Substitutions in a nanobody designed against a bacterial DUF3764 protein

The target was a bacterial DUF3764 domain-containing protein, with the sequence: MHCMSVTSVIKVKINVPFSQWAKDFDSELAAERHFEFGIKPLFRGVSTTDPSEIMIIHQHPEGAAGQFMGKYGEWIASHGVLLETAEVSEWSA

The site combined a largely nonpolar patch of helix and strand with nearby glutamates. The starting binder was a nanobody (VHH): QVQLQESGGGLVQPGSSLRLSCAASGFTSGIKSSHWVRQAPGKGPEWVSSILRPWGYTNYATSVKGRFSISRDNPSKTLYLQMNSLRPEDSAVYYCAAKTRGTADYTLSAFDYRGQGTQVTVSS

Residues were numbered sequentially along each chain, without an antibody scheme. All structures and binding effects were computed, and none was measured.

Initially, the binder's CDR2 loop laid P54, W55 and Y57 across the patch, while CDR3 reached target E84 and E87. Each trial modified the running best, and substitutions were carried forward only where stated.

The first trial combined Y to G at position 57 with A to S at position 104. Binder Y57 had rested on target M69, G73 and L83, while A104 grazed target E84 and T85. The predicted interaction suffered greatly, and no reliable pose emerged. Losing the aromatic ring was the likelier cause, although the substitutions were not separated.

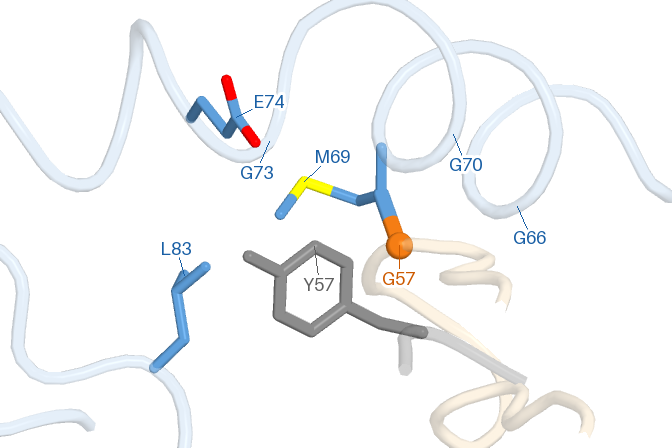
Y to G at position 57, with the old side chain gray, the new residue orange, and target residues including M69, G73 and L83 blue. In every panel, a dashed line is a polar contact in that particular model; the text follows the consensus of the predictions, so the two can differ.

The second trial substituted T to Y at position 103, where threonine had brushed target E84 and T85. Modeling suggested that the binder lost much of its affinity. The variant could not be placed with confidence, perhaps because the ring lacked room.

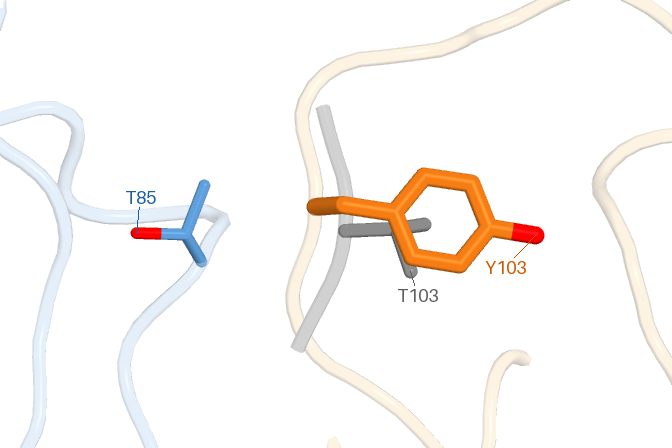
T to Y at position 103, beside target T85.

The third trial substituted G to S at position 102, whose backbone had hydrogen-bonded to target E87. The result was a large predicted gain over the running best, and serine was carried forward. It lay against target T85 without the earlier bond. Binder P54 and W55 both gained contact with target A86, while P54 left target E90. A small side chain plausibly added packing and restrained the loop.

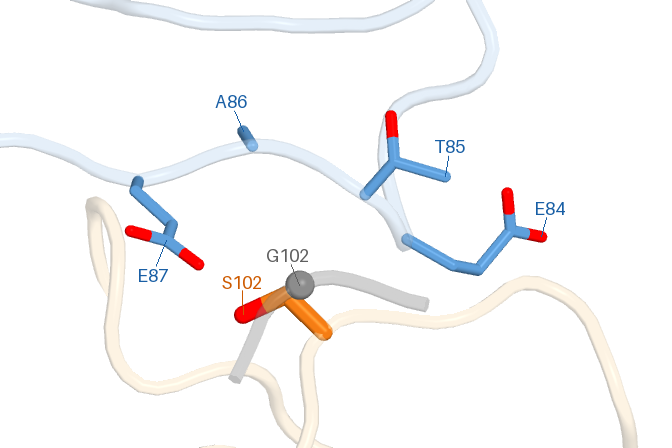
G to S at position 102, beside target E84 through E87.

The fourth trial substituted W to D at position 55, where tryptophan had covered target I10, A65, G66, M69, A86 and V88. The computed outcome was a heavy loss, with no dependable pose. A short, charged side chain was probably unable to replace the broad indole on this nonpolar surface.

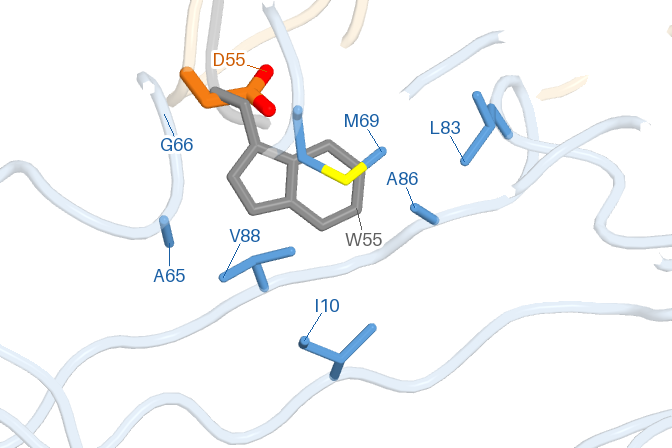
W to D at position 55, laid onto the earlier design's pose, near target I10, M69, A86 and V88.

The fifth trial substituted Y to R at position 106, where tyrosine had leaned on target E84. This was expected to strengthen binding, and arginine was kept. It formed a salt bridge with that glutamate, suggesting that a positive charge suited the carboxylate better than a ring did.

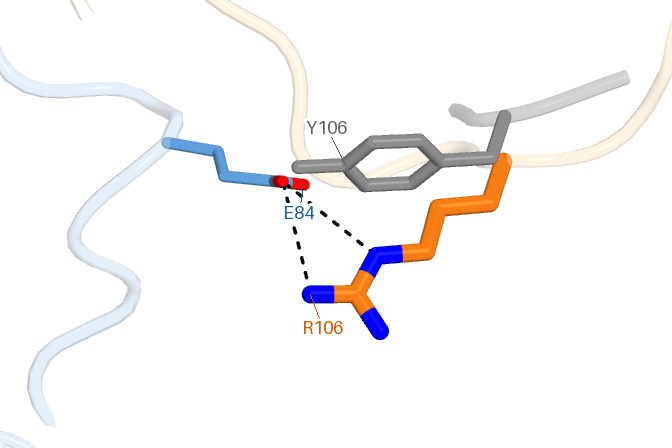
Y to R at position 106, beside target E84.

The sixth trial substituted S to Y at position 102, where serine by then touched target T85 and E87. The modeled interaction suffered badly. Tyrosine kept both contacts and added target A86, which binder P54 no longer reached. The bulky ring may have disturbed the seating of CDR2.

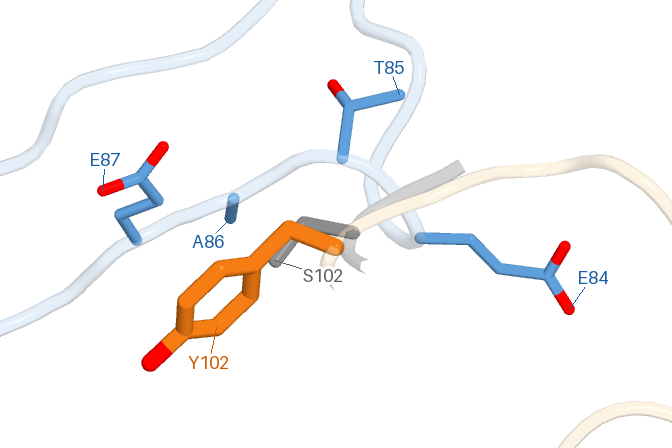
S to Y at position 102, beside target E84 through E87.

The seventh trial substituted S to T at position 102, again replacing the serine against target T85 and E87. Modeling suggested that the binder roughly retained its affinity, and serine stayed. Threonine preserved the packing and hydrogen-bonded to target E87. It was apparently small enough to fit, though the bond brought no evident advantage.

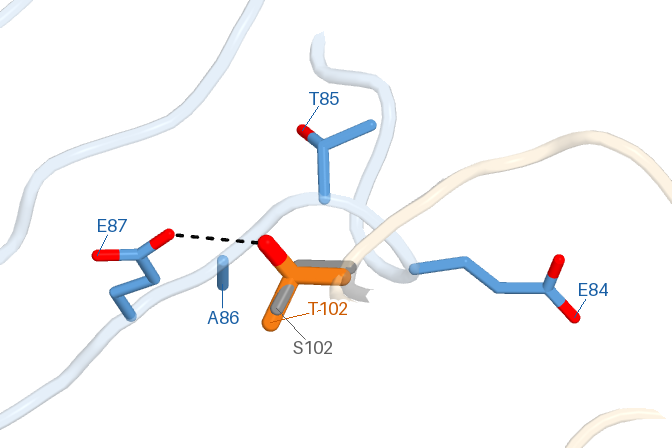
S to T at position 102, beside target E84 through E87.

The eighth trial substituted Y to M at position 57, whose ring then contacted target G73 and L83. The result was a large predicted loss relative to the running best. Methionine touched target M69 and L83, and binder W55 lost contact with target A86. A flat ring probably fitted the helix surface at target G73 better than a flexible chain.

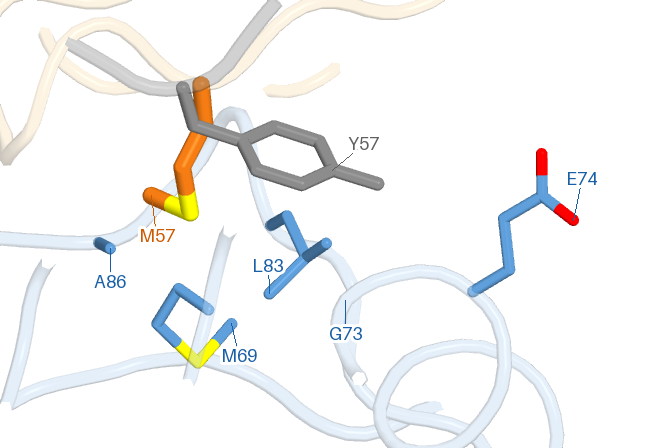
Y to M at position 57, near target M69, G73 and L83.

The ninth trial combined R to K at position 53 with T to V at position 103. Binder R53 had made no persistent target contact, and T103 had shared a backbone-to-backbone hydrogen bond with target E84. The computed outcome was a gain, and both were carried forward. Lysine likewise found no steady partner and valine kept the bond, so the contacts neither explained the gain nor assigned it to either substitution.

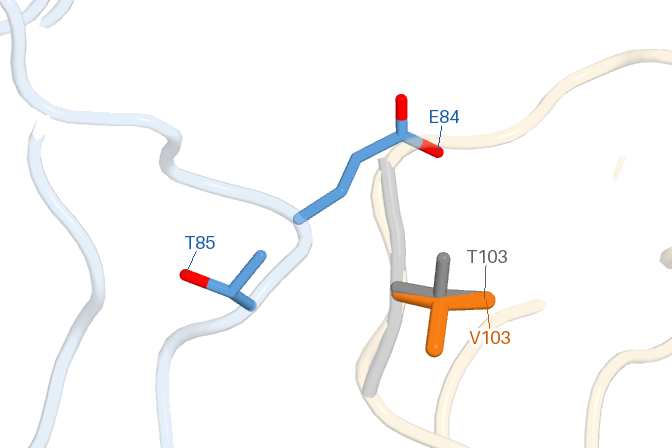
T to V at position 103, beside target E84 and T85.

The tenth trial substituted V to G at position 103, whose backbone was bonded to that of target E84. This was predicted to weaken binding. The bond survived, but binder L52 lost contact with target L83, and binder K99 lost a salt bridge to target E84. The branched valine may have held the loop in a shape that supported those contacts.

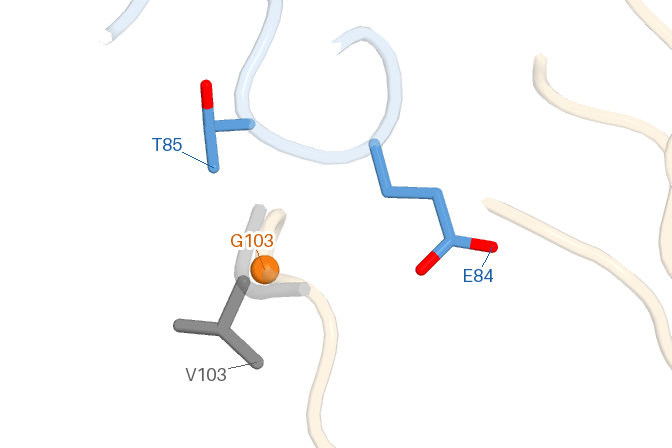
V to G at position 103, beside target E84 and T85.

The eleventh trial substituted R to S at position 106, replacing the arginine paired with target E84. The predicted interaction suffered. Serine made no lasting target contact, presumably lacking both the reach and the charge.

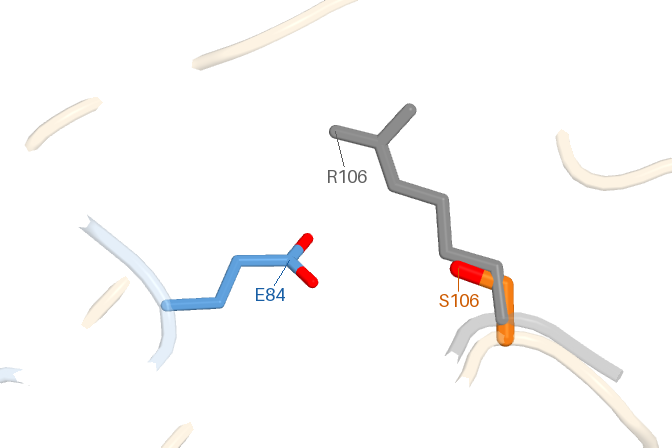
R to S at position 106, beside target E84.

The twelfth trial substituted L to Q at position 52, where leucine had sat against target L83 and E84. Modeling suggested a steep loss of affinity. Glutamine still touched target E84 and hydrogen-bonded to the backbone of target L83. Binder W55 gained contact with target S8 and a hydrogen bond to target E90, and binder S102 bonded to the backbone of target A86, but binder P54 and W55 both left that alanine. The new polar bonds seemingly could not repay the lost nonpolar packing.

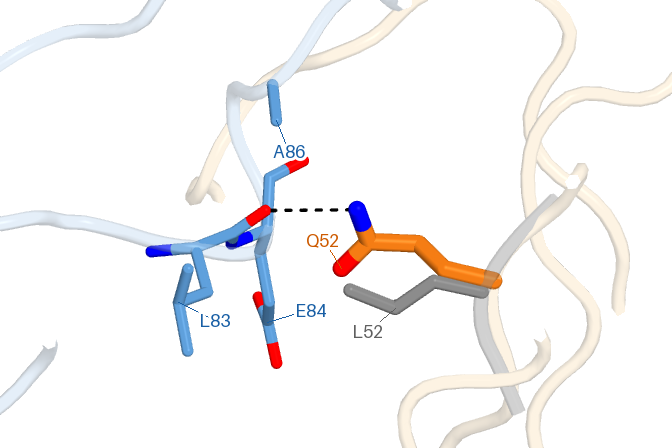
L to Q at position 52, near target L83, E84 and A86.

The thirteenth trial combined Y to R at position 57 with S to Q at position 102. Tyrosine had contacted target M69, G73 and L83, and serine target T85 and E87. The result was a large predicted loss, with no trustworthy pose. Either removing the ring or lengthening the small side chain could have been responsible.

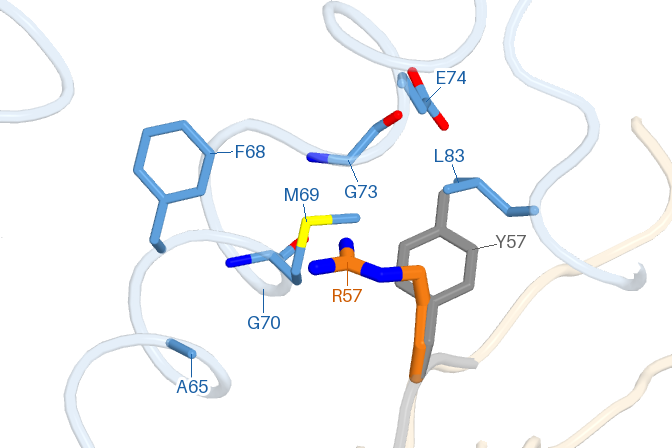
Y to R at position 57, laid onto the earlier design's pose, near target M69, G73, E74 and L83.

The fourteenth trial combined L to F at position 52 with S to T at position 102. Leucine had touched target L83 and E84, and serine target T85 and E87. Against the running best, the computed outcome was a large loss. Threonine behaved as before, but phenylalanine retained only target E84. Binder Y57 lost target M69 and G73, and binder K99 lost its salt bridge. Because threonine alone had been tolerated earlier, crowding by phenylalanine seemed the likelier cause.

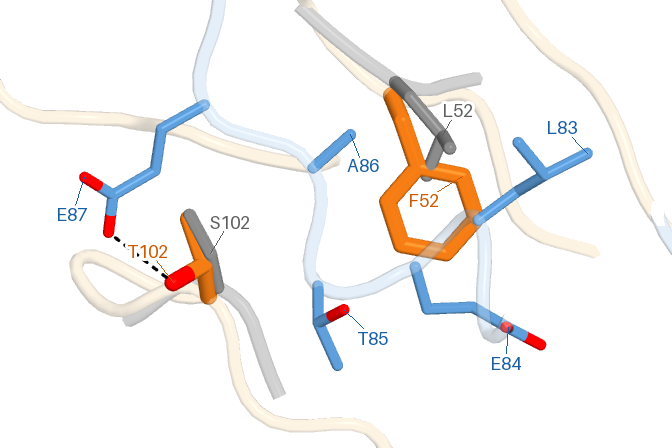
L to F at position 52 and S to T at position 102, beside target L83 through E87.

The fifteenth trial combined S to V at position 50 with S to G at position 102. Binder S50 had only skimmed target E84, while S102 lay against target T85 and E87. The pair was expected to weaken binding greatly. Valine remained marginal, glycine scarcely reached target E84 and T85, and binder V103 lost its backbone bond to target E84. CDR3 may have loosened, although this trial could not apportion the effect.

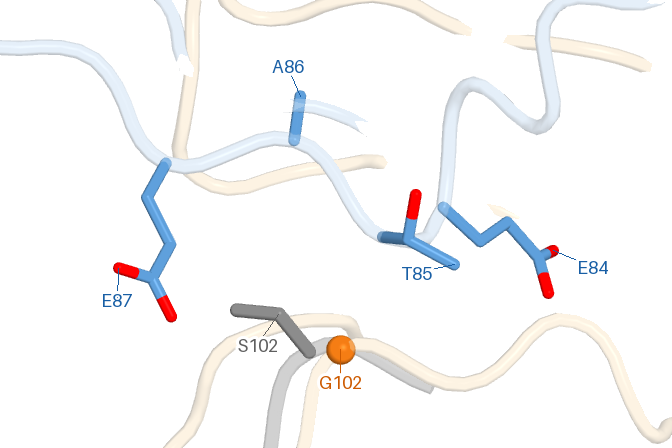
S to G at position 102, beside target E84 through E87.

The sixteenth trial substituted L to R at position 52, replacing the leucine against target L83 and E84. The modeled interaction suffered severely, and no convincing pose was found. Despite the nearby glutamate, a long, charged side chain probably did not fit.

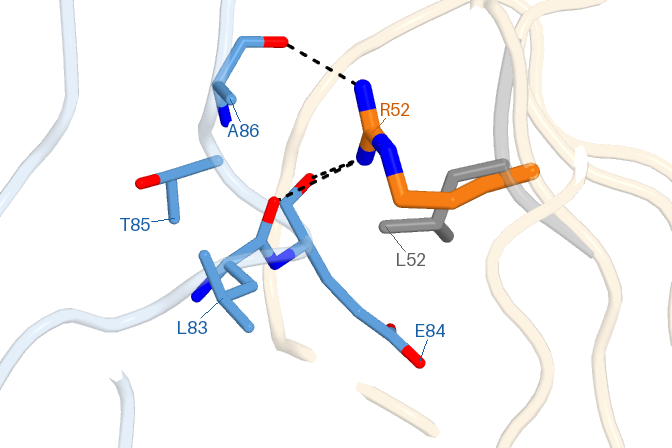
L to R at position 52, beside target L83 through A86.

The seventeenth trial substituted S to G at position 102 alone, removing the side chain against target T85 and E87. Modeling suggested that the binder lost much of its affinity. Glycine again only grazed target E84 and T85, and binder V103 lost its backbone bond, although binder K32 gained a salt bridge to target E87. Glycine thus sufficed for a large loss without the change at position 50, plausibly through added flexibility.

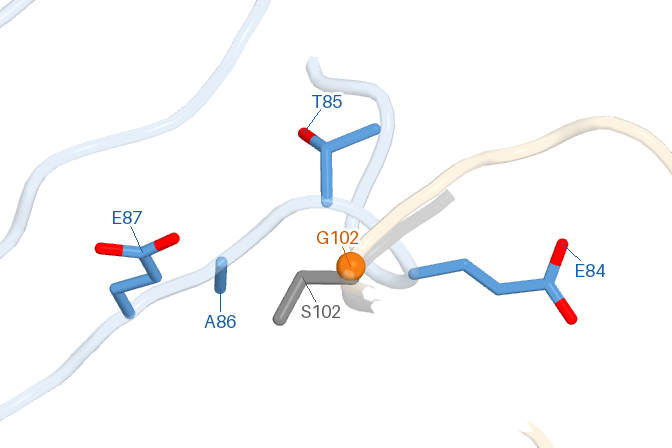
S to G at position 102, beside target E84 through E87.

The overall best design came from the ninth trial. It carried the new residues K53, S102, V103 and R106 and was predicted to bind far better than the start, with a confidently modeled interface. Its sequence was: QVQLQESGGGLVQPGSSLRLSCAASGFTSGIKSSHWVRQAPGKGPEWVSSILKPWGYTNYATSVKGRFSISRDNPSKTLYLQMNSLRPEDSAVYYCAAKTRSVADRTLSAFDYRGQGTQVTVSS

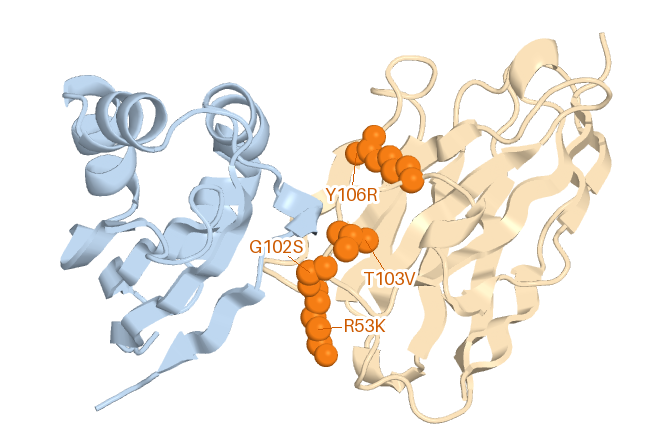
The final complex, with the target pale blue, the binder pale orange, and side chains differing from the start as orange spheres.

Overall, the predictions favored a binder whose CDR2 covered the nonpolar patch, with leucine at 52, tryptophan at 55 and tyrosine at 57. In CDR3 they favored a small serine or threonine at 102, valine over glycine at 103, where the backbone bonded to target E84, and arginine at 106 to pair with that glutamate. Binder P54 also lay on target A86 and V88, and binder K99 and framework K65 formed salt bridges with target E84 and E74, respectively, although these positions were never varied. The predictions disfavored removing either CDR2 aromatic at 55 or 57, polar or larger residues at 52, glycine or tyrosine at 102 or 103, and loss of the positive charge at 106.